# Designing an antibody Fv against ribosomal protein bS20

A phenylalanine stands out from a helix of small ribosomal subunit protein bS20 from Synechococcus sp., in a site that also holds basic and acidic side chains and proline-containing loops. The binder is an antibody Fv. All structures and binding effects here come from computation, not measurement.

Target sequence: MANNKSSKKRVEIGERNRLQNKAYKSALRTLMKRCFTACSAYIEAPGDEAKTTLTTSLNAAFSKIDKAVKRGVMHRNAGAHQKSRLSIAVKRAIEPSVS

Starting design: VH: QVQLQQPGAELVKPGASVKLSCKASGYTFTDYSMNWVKQRPGQGLEWIGNINPKYGTTNYNERFKSKATLTVDTSSSTAYMQLSSLTSDDSAVYYCARPIRALHGITYWGQGTLVTVSA VL: EIVMTQAAPSVPVTPGESVSISCRSSKSSDWDEEIIIPYWFLQRPGQSPQLLIYRTSNRASGVPDRFSGSGSGTAFTLRISRVEAEDVGVYYCLQSLLPLATFGAGTKLELK

Co-folded model of the target and the binder:
């Protein structure tokens, strides 16, 4: 077992990592919510401003997911899954369906 | 003022199809999505799907994808829902509804059409 | 797929009491908790549904201020202060998270 000084440092590093991961998850949830909300707004009342908000929010969420995966906060498979969810939602909002 | 006019009732036979109408007035029809909601007698509300009349984009609750088909006729400002292969489980009131504006929820509701499926 | 659960099928109240109606959403993953945006509706007997609350806590036009909404994450509450006879009906929560919407099963408010 490590000495008291080494054990105390390990606890402090673990707590710092936990807080950083929590902040990253919270920020990502905010960006994803913003993107899904923008899709709903576009579907309910389509227009150019709503479409711009939608695409801007998608890009922000993708960038944050990529950074989360790079930093190891999110597994790459989870990141790909969330990007797929966002892409499908945006595509359904702005692309005409086939009849 | 915004109105969504629906026929009061439809009587249909099992196995048939029915096409329900929702005639919109008092606003620019293509500005807002149209939603459809089912309510069986004495039971809760079920969201069926919506259609964007400007682009024809449809979204369906997975439970209704093989049952309902949403369309619009922009020239008559009318939304339609076709229900296929009717069974007694399809007997319900069907509402059309639209939002007042983005992110404010489905505010304007039709009076509903009572569909009765009887042999 | 998001499921909206209203655990109480009915709530009895005495006029003048305050009451809370609960709604809880399911999650599809760790990352979904703060994406849910609830709406609240009242359906009075024989009437079409009426929007009460949009986006968690905003009252719709014409809705009395004795109705309030709150909540975060997956747990949401509609509060009715000083219940009146006209408040009788079934209350539904709805999430409308892109492009799909899901109603809760409803909570019937009954006067005793």
């Amino acid at each position: 077992m490590a000495n008291n000084k080494s054990s105390k440092k390990r606890v402090e590093i673990g707590e710092r990592n936990r807080l950083q991961n929590k902040a990253y998850k919270s920020a990502l949830r905010t960006l994803m919510k913003r993107c899904f909300t923008a899709c709903s707004a576009y579907i309910e009342a389509p227009g150019d401003e709503a479409k711009t908000t939608l695409t801007t929010s998608l890009n922000a969420a993708f960038s944050k997911i990529d950074k989360a995966v790079k930093r190891g906060v999110m597994h790459r498979n989870a990141g790909a899954h969330q990007k797929s969810r966002l892409s499908i939602a945006v595509k359904r909002a702005i692309e005409p369906s086939v009849s | 003022q915004v109105q969504l006019q629906q026929p009061g009732a439809e009587l249909v036979k099992p196995g048939a199809s029915v096409k329900l109408s929702c005639k919109a007035s008092g606003y620019t029809f293509t500005d807002y999505s149209m939603n459809w909601v089912k309510q069986r007698p004495g039971q809760g509300l079920e969201w069926i799907g919506n259609i964007n009349p400007k682009y024809g984009t449809t979204n369906y609750n997975e439970r209704f994808k093989s049952k309902a088909t949403l369309t619009v006729d922009t020239s008559s400002s009318t939304a339609y829902m076709q229900l296929s292969s009717l069974t007694s489980d399809d007997s319900a009131v069907y509402y059309c509804a639209r939002p007042i504006r983005a992110l404010h929820g489905i505010t304007y509701w039709g009076q509903g059409t009572l569909v009765t499926v009887s042999a | 797929e998001i499921v909206m659960t209203q655990a109480a099928p009915s709530v009895p109240v005495t006029p003048g009491e305050s009451v809370s109606i609960s709604c809880r959403s399911s999650k599809s993953s760790d990352w979904d908790e703060e994406i849910i945006i609830p709406y609240w509706f009242l359906q009075r007997p024989g009437q079409s549904p009426q929007l009460l609350i949009y986006r968690t806590s905003n009252r719709a036009s014409g809705v009395p201020d004795r109705f309030s909404g709150s909540g975060s994450g997956t747990a949401f509450t509609l509060r009715i202060s000083r219940v009146e006879a006209e408040d009788v009906g079934v209350y539904y929560c709805l999430q409308s998270l892109l492009p799909l919407a899901t109603f809760g099963a409803g909570t019937k408010l009954e006067l005793k």

Binder residues are prefixed HC (heavy chain) or LC (light chain) and numbered sequentially along each chain; unprefixed residues are the target's. Each mutant is built on and compared with the reference, the best design so far.

## 1. HC A102K and LC P99D

The predicted effect of HC A102K with LC P99D is highly unfavorable for binding. In the reference, HC A102 in CDR-H3 rests against A41, and LC P99 in CDR-L3 against R92. The mutant cannot be placed reliably on the target. Lysine may be too long for the alanine's niche, but either edit could be responsible, and both are dropped.

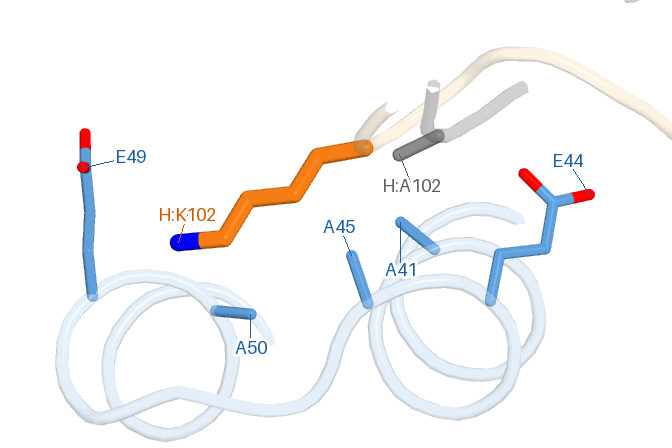
HC A102K near target A41, E44 and A45, with the old side chain in gray, the new one in orange and target residues in blue. The close-ups each come from a single predicted structure, whose polar contacts are dashed; a bond that most other predictions lack is treated as absent in the text.

## 2. HC S33Y

Relative to the reference, HC S33Y is predicted to strongly disfavor complex formation. The CDR-H1 serine lies against E44, and their backbones share a hydrogen bond. With tyrosine, no dependable binding mode emerges. So close an approach probably leaves no room for a ring, and serine stays.

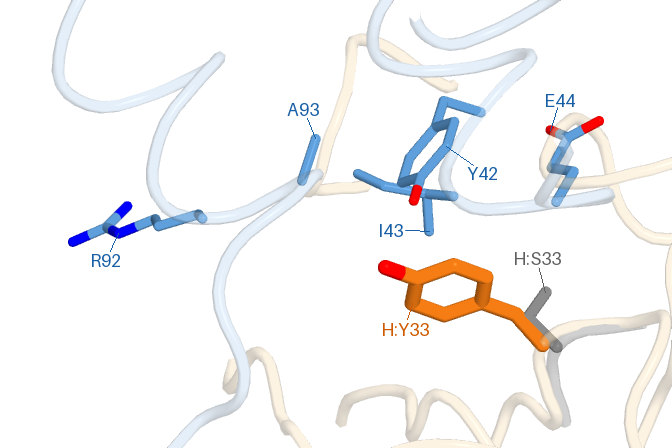
HC S33Y laid onto the earlier design's pose, with target Y42, I43 and E44.

## 3. HC T57F

In the HC T57F mutant, the modelled interaction with the target is strengthened. The CDR-H2 threonine only grazes R92 and the E95–S97 stretch, whereas phenylalanine settles against I94, E95 and P96. Aromatic rings pair well with proline, and this packing apparently outweighs the loss of hydrogen bonds from HC T58 to S97 and from the LC S96 backbone to S40. This mutant becomes the reference.

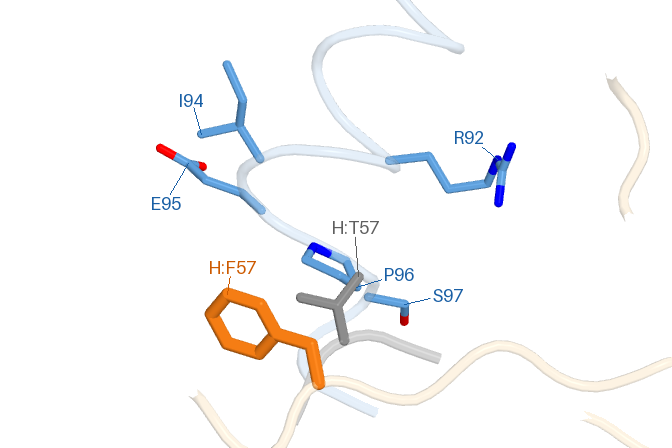
HC T57F with target I94, E95 and P96.

## 4. HC D31T, LC S29E and LC W31F

The binder carrying HC D31T, LC S29E and LC W31F underperforms the reference in predicted binding. In CDR-L1, LC W31 covers K25, L28, R29, M32, M74 and Q82; the smaller phenylalanine sits on F36 and A89 instead. LC E29 loses the serine's faint contact with Q82 and R85, while HC T31 stays as peripheral as the aspartate.

The LC D32 salt bridge to R85 and the LC D30 backbone hydrogen bond to R29 also disappear, suggesting a costly shift of CDR-L1. The edits are discarded.

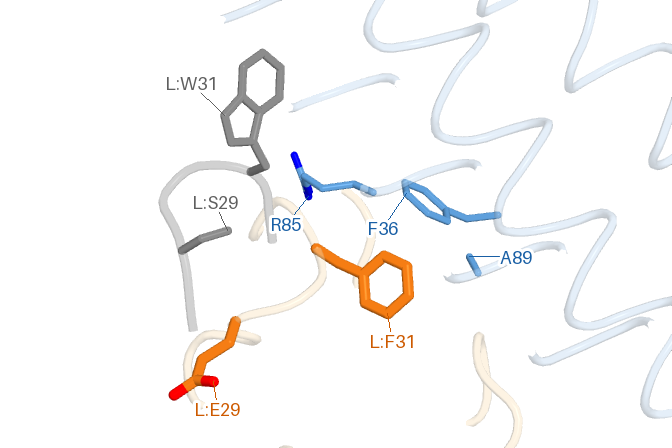
LC W31F and LC S29E with target F36, R85 and A89, the old binder laid onto the new pose.

## 5. HC N59R and HC L103V

Carrying HC N59R and HC L103V, the binder is expected to attach less firmly. In CDR-H2, arginine improves on asparagine's glancing contacts, lying against I43 and hydrogen bonding to the R92 backbone. In CDR-H3, however, HC L103 covers T37, S40 and A41 and makes a backbone hydrogen bond to E44, and valine holds none of these. Neighboring HC A102 also leaves A41. The shorter, β-branched side chain probably costs more than arginine adds, and neither is kept.

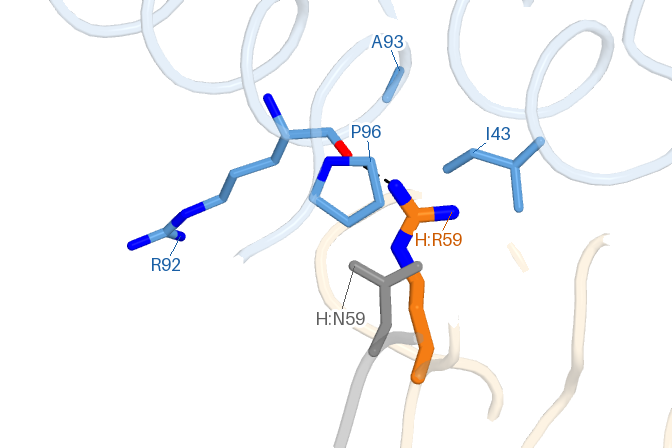
HC N59R with target I43, R92, A93 and P96.

## 6. LC L98D and LC L100T

With LC L98D and LC L100T in place, predicted binding is far weaker than for the reference, and the complex has no trustworthy geometry. In CDR-L3, LC L98 sits against F36 and A89, while LC L100 merely brushes R92. Putting a carboxylate on that nonpolar patch is the likelier problem. Both leucines stay.

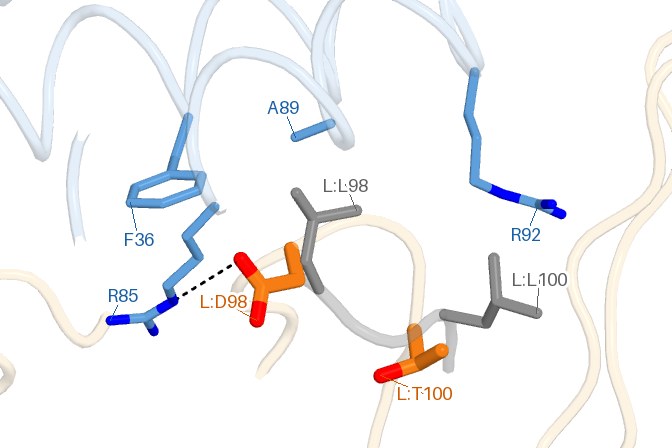
LC L98D and LC L100T with target F36, R85, A89 and R92.

## 7. HC F57T and LC I35F

The computed effect of HC F57T with LC I35F is unfavorable for binding, and the mutant's placement is uncertain. The first edit removes the ring that lies on I94, E95 and P96. The second enlarges a CDR-L1 residue fitted against K33 and F36. The starting design docks with HC T57, so crowding by LC F35 may contribute. The reference stands.

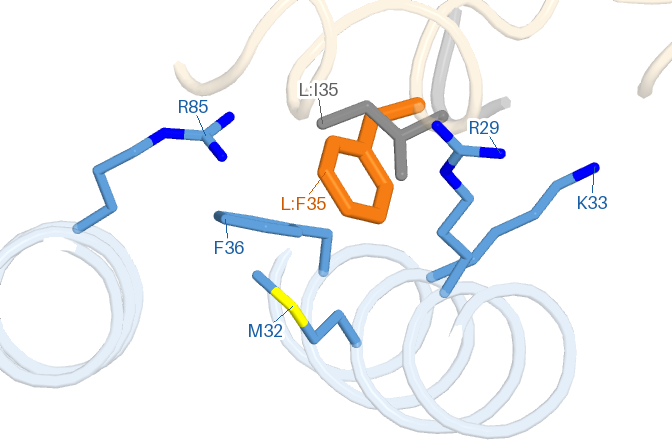
LC I35F with target M32, K33 and F36.

## 8. HC S33A, HC F57T and LC D32E

Relative to the reference, HC S33A, HC F57T and LC D32E together seem to disfavor complex formation in the model. HC A33 keeps serine's packing and backbone hydrogen bond with E44, so these contacts do not appear to need the hydroxyl. HC T57 again only skims the P96 region. LC E32 loses aspartate's salt bridge to R85 despite having the same charge, perhaps because it is too long. These two losses plausibly explain the decline, and all three edits are dropped.

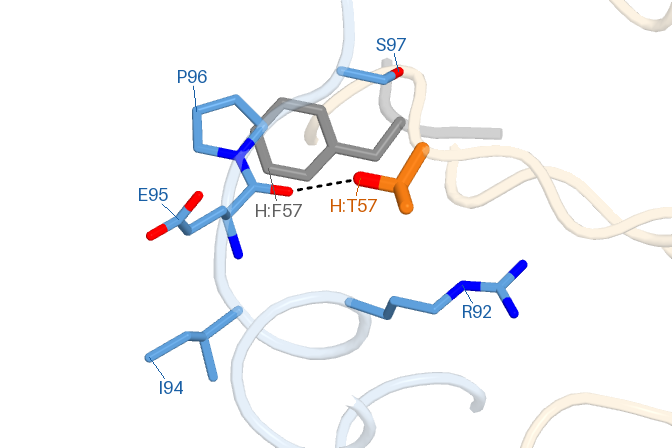
HC F57T with target I94, E95 and P96.

## 9. HC S33T and LC L98N

In the mutant with HC S33T and LC L98N, the predicted interaction is greatly weakened, with no convincing docked arrangement. Threonine adds a branch where HC S33 meets E44, and asparagine puts a polar amide where LC L98 meets F36 and A89. Crowding or the loss of nonpolar packing could each account for this. Neither edit is retained.

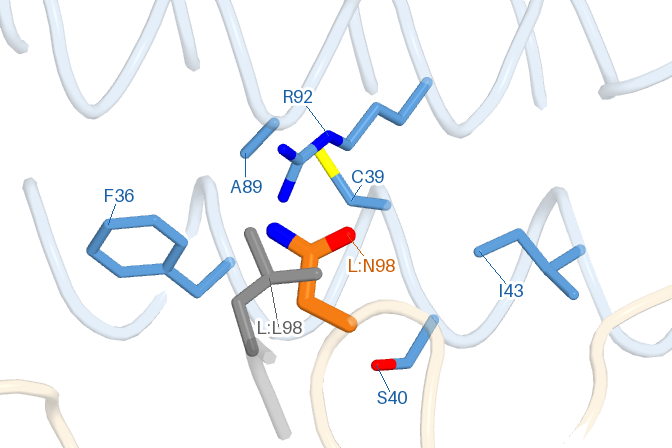
LC L98N with target F36, C39, S40 and A89.

## 10. HC H104Y and LC L100E

This binder, carrying HC H104Y and LC L100E, falls short of the reference in modelled binding. In CDR-H3, tyrosine is as marginal to E44 as histidine. LC E100 forms no salt bridge with R92 and loses even leucine's light touch. Elsewhere, LC L98 comes off F36, and HC S33 trades its packing on E44 for a hydrogen bond to the I43 backbone. The harm may therefore be indirect, and the edits are set aside.

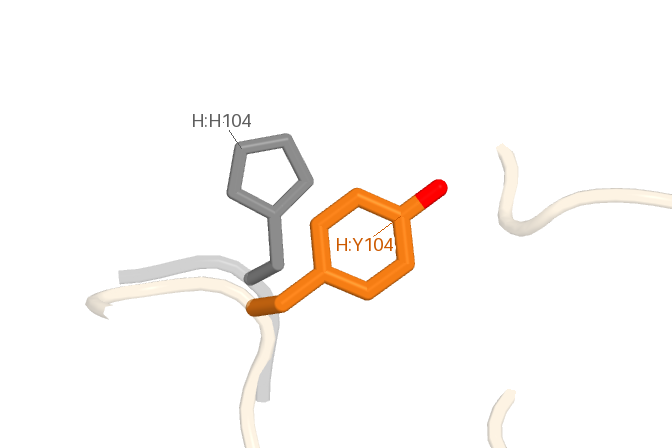
HC H104Y, with no target residue close enough to be drawn.

## 11. HC I100K, LC E34M and LC L97Y

Carrying HC I100K, LC E34M and LC L97Y, the binder is predicted to attach more firmly. In CDR-L1, LC E34 lies only against R29, but methionine extends across R29, M32, K33 and F36. Its flexible, nonpolar chain suits both the hydrophobic residues and the aliphatic stems of the basic ones. HC residue 100 makes no lasting contact before or after, and LC Y97 gives up leucine's contact with F36.

LC W31 moves from K25 and L28 to F36 and R85, and HC H104 gains a backbone hydrogen bond to E44. Methionine is a plausible contributor, though its effect is not isolated. All three edits enter the reference.

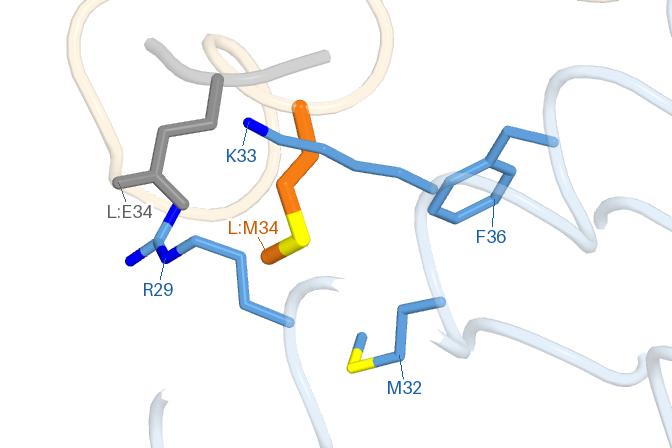
LC E34M with target R29, M32, K33 and F36, the old binder laid onto the new pose.

## 12. HC N50Y and LC I35L

With HC N50Y and LC I35L in place, computed binding is stronger than for the reference. In CDR-H2, asparagine hardly reaches I43, while tyrosine lays its ring against it. LC L35 keeps isoleucine's contact with F36. Nearby in CDR-H2, HC K54 gains packing and a hydrogen bond to the backbone at P46, and HC Y55 meets Y42. A better-seated CDR-H2 may explain the gain, and both edits are carried forward.

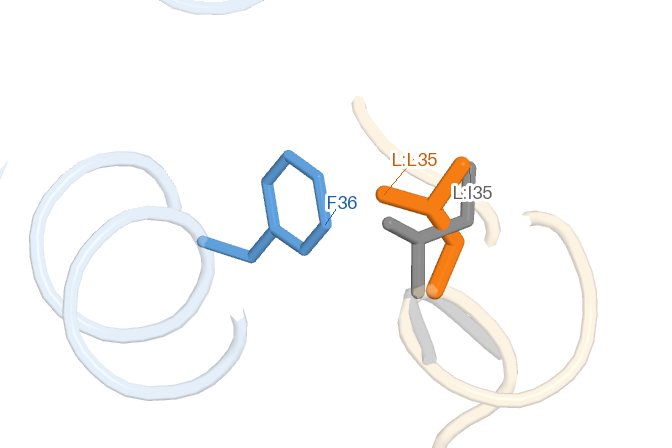
LC I35L with target F36.

## 13. HC Y32A, HC T58S and LC R55Y

The predicted effect of HC Y32A, HC T58S and LC R55Y is strongly unfavorable for binding. Alanine removes the CDR-H1 ring that covers A45, leaving only a faint contact with E44. HC S58 just reaches S97, where threonine has no stable contact. In CDR-L2, LC Y55 preserves arginine's hydrogen bond to T37 and adds packing there.

HC K54 also loses its hydrogen bond to P46, and LC M34 leaves F36. The missing HC Y32 ring is the most evident suspect, but the edits are not separated. None is kept.

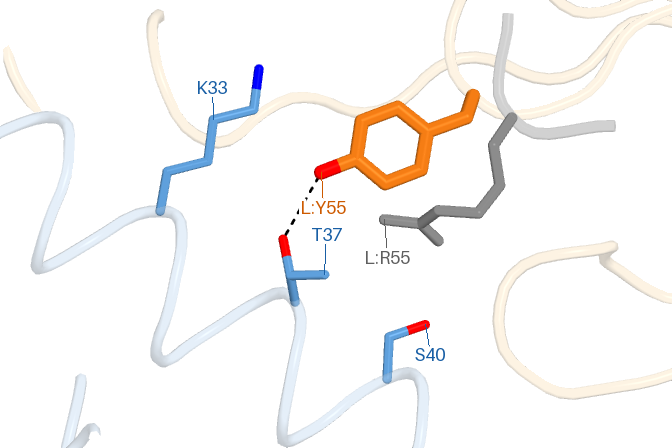
LC R55Y with target K33, T37 and S40.

## 14. HC L103Y and LC L98V

Relative to the reference, HC L103Y with LC L98V is expected to disfavor complex formation. HC Y103 retains T37, A41 and the backbone hydrogen bond to E44, but loses S40. LC V98 still touches C39 and S40 but no longer reaches F36. New backbone hydrogen bonds from HC G56 to S99 and HC T58 to S97 evidently do not compensate. Leucine seems the better shape at both positions, and both leucines remain.

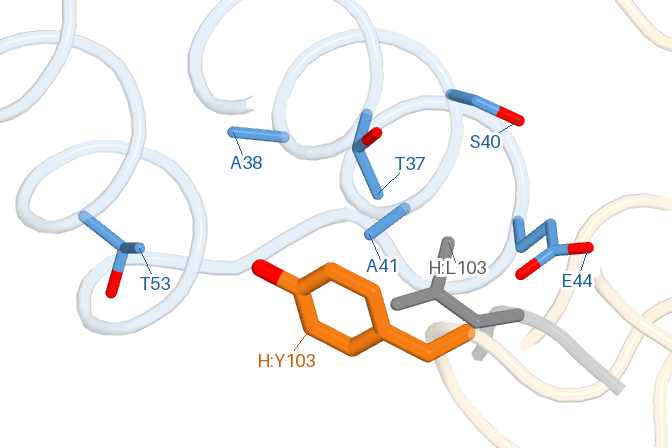
HC L103Y with target T37, S40, A41 and E44.

## 15. HC F57P, LC D30E and LC R55E

In the mutant with HC F57P, LC D30E and LC R55E, the modelled interaction is weakened. HC P57 still meets P96, though with a smaller ring. LC E30 exchanges aspartate's backbone hydrogen bond to R29 for a salt bridge, and LC E55 loses arginine's hydrogen bond to T37. An exposed ion pair may be too little to offset the other changes. The reference is unchanged.

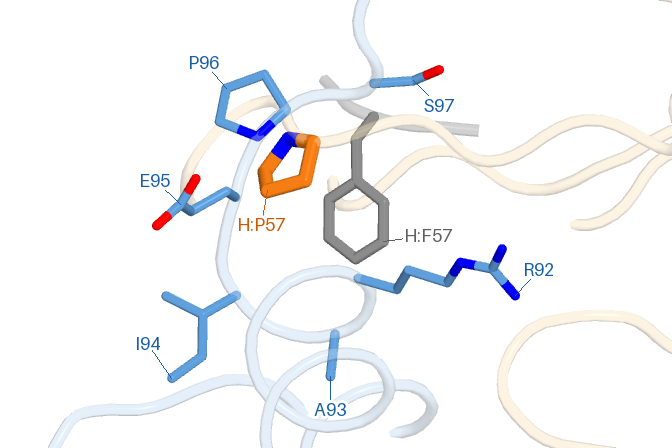
HC F57P with target I94, E95 and P96.

## 16. HC P99S, HC A102G and LC Y39W

The binder carrying HC P99S, HC A102G and LC Y39W falls far below the reference in predicted binding and cannot be docked with confidence. In the reference, HC P99 rests on E44, HC A102 on A41, and LC Y39 in CDR-L1 only grazes E44. Serine and glycine remove packing surface and probably loosen CDR-H3, while tryptophan may crowd its surroundings. All three are discarded.

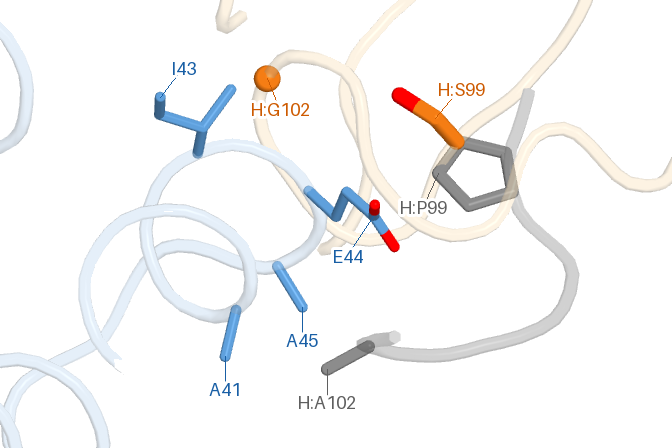
HC A102G and HC P99S laid onto the earlier design's pose, with target A41, I43, E44 and A45.

## What the target wants from a binder

The best design is mutant 12, which differs from the start by HC N50Y, HC T57F, HC I100K, LC E34M, LC I35L and LC L97Y. Its predicted binding is far better than the starting design's, and its interface is modelled with moderate confidence.

Final design: VH: QVQLQQPGAELVKPGASVKLSCKASGYTFTDYSMNWVKQRPGQGLEWIGYINPKYGFTNYNERFKSKATLTVDTSSSTAYMQLSSLTSDDSAVYYCARPKRALHGITYWGQGTLVTVSA VL: EIVMTQAAPSVPVTPGESVSISCRSSKSSDWDEMLIIPYWFLQRPGQSPQLLIYRTSNRASGVPDRFSGSGSGTAFTLRISRVEAEDVGVYYCLQSYLPLATFGAGTKLELK

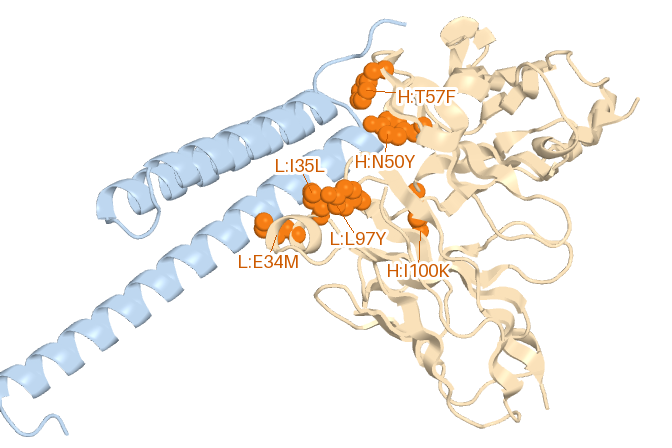
The whole final complex, with the target in pale blue, the binder in pale orange and side chains that differ from the start as orange spheres.

The predictions favor a nonpolar cluster around F36, supplied by LC W31, LC M34, LC L35 and LC L98. Polar contacts lie at its rim, where LC D30 and LC E33 engage R29 and LC R55 hydrogen bonds to T37.

Along T37–E44 they favor a close fit: a small residue at HC 33, proline at HC 99, alanine at HC 102 and leucine at HC 103, with backbone hydrogen bonds to E44. Aromatic rings suit the surrounding surfaces, with HC Y32 on A45, HC Y50 on I43, HC Y55 on Y42 and P46, and HC F57 on P96.

The predictions argue against bulk at HC 33 and against threonine in place of HC F57. More tentatively, since these edits come in combinations, they disfavor polar or shorter residues at LC 98, reshaping HC 102 or HC 103, removing the HC Y32 ring, and adding acidic side chains merely because a target arginine is near.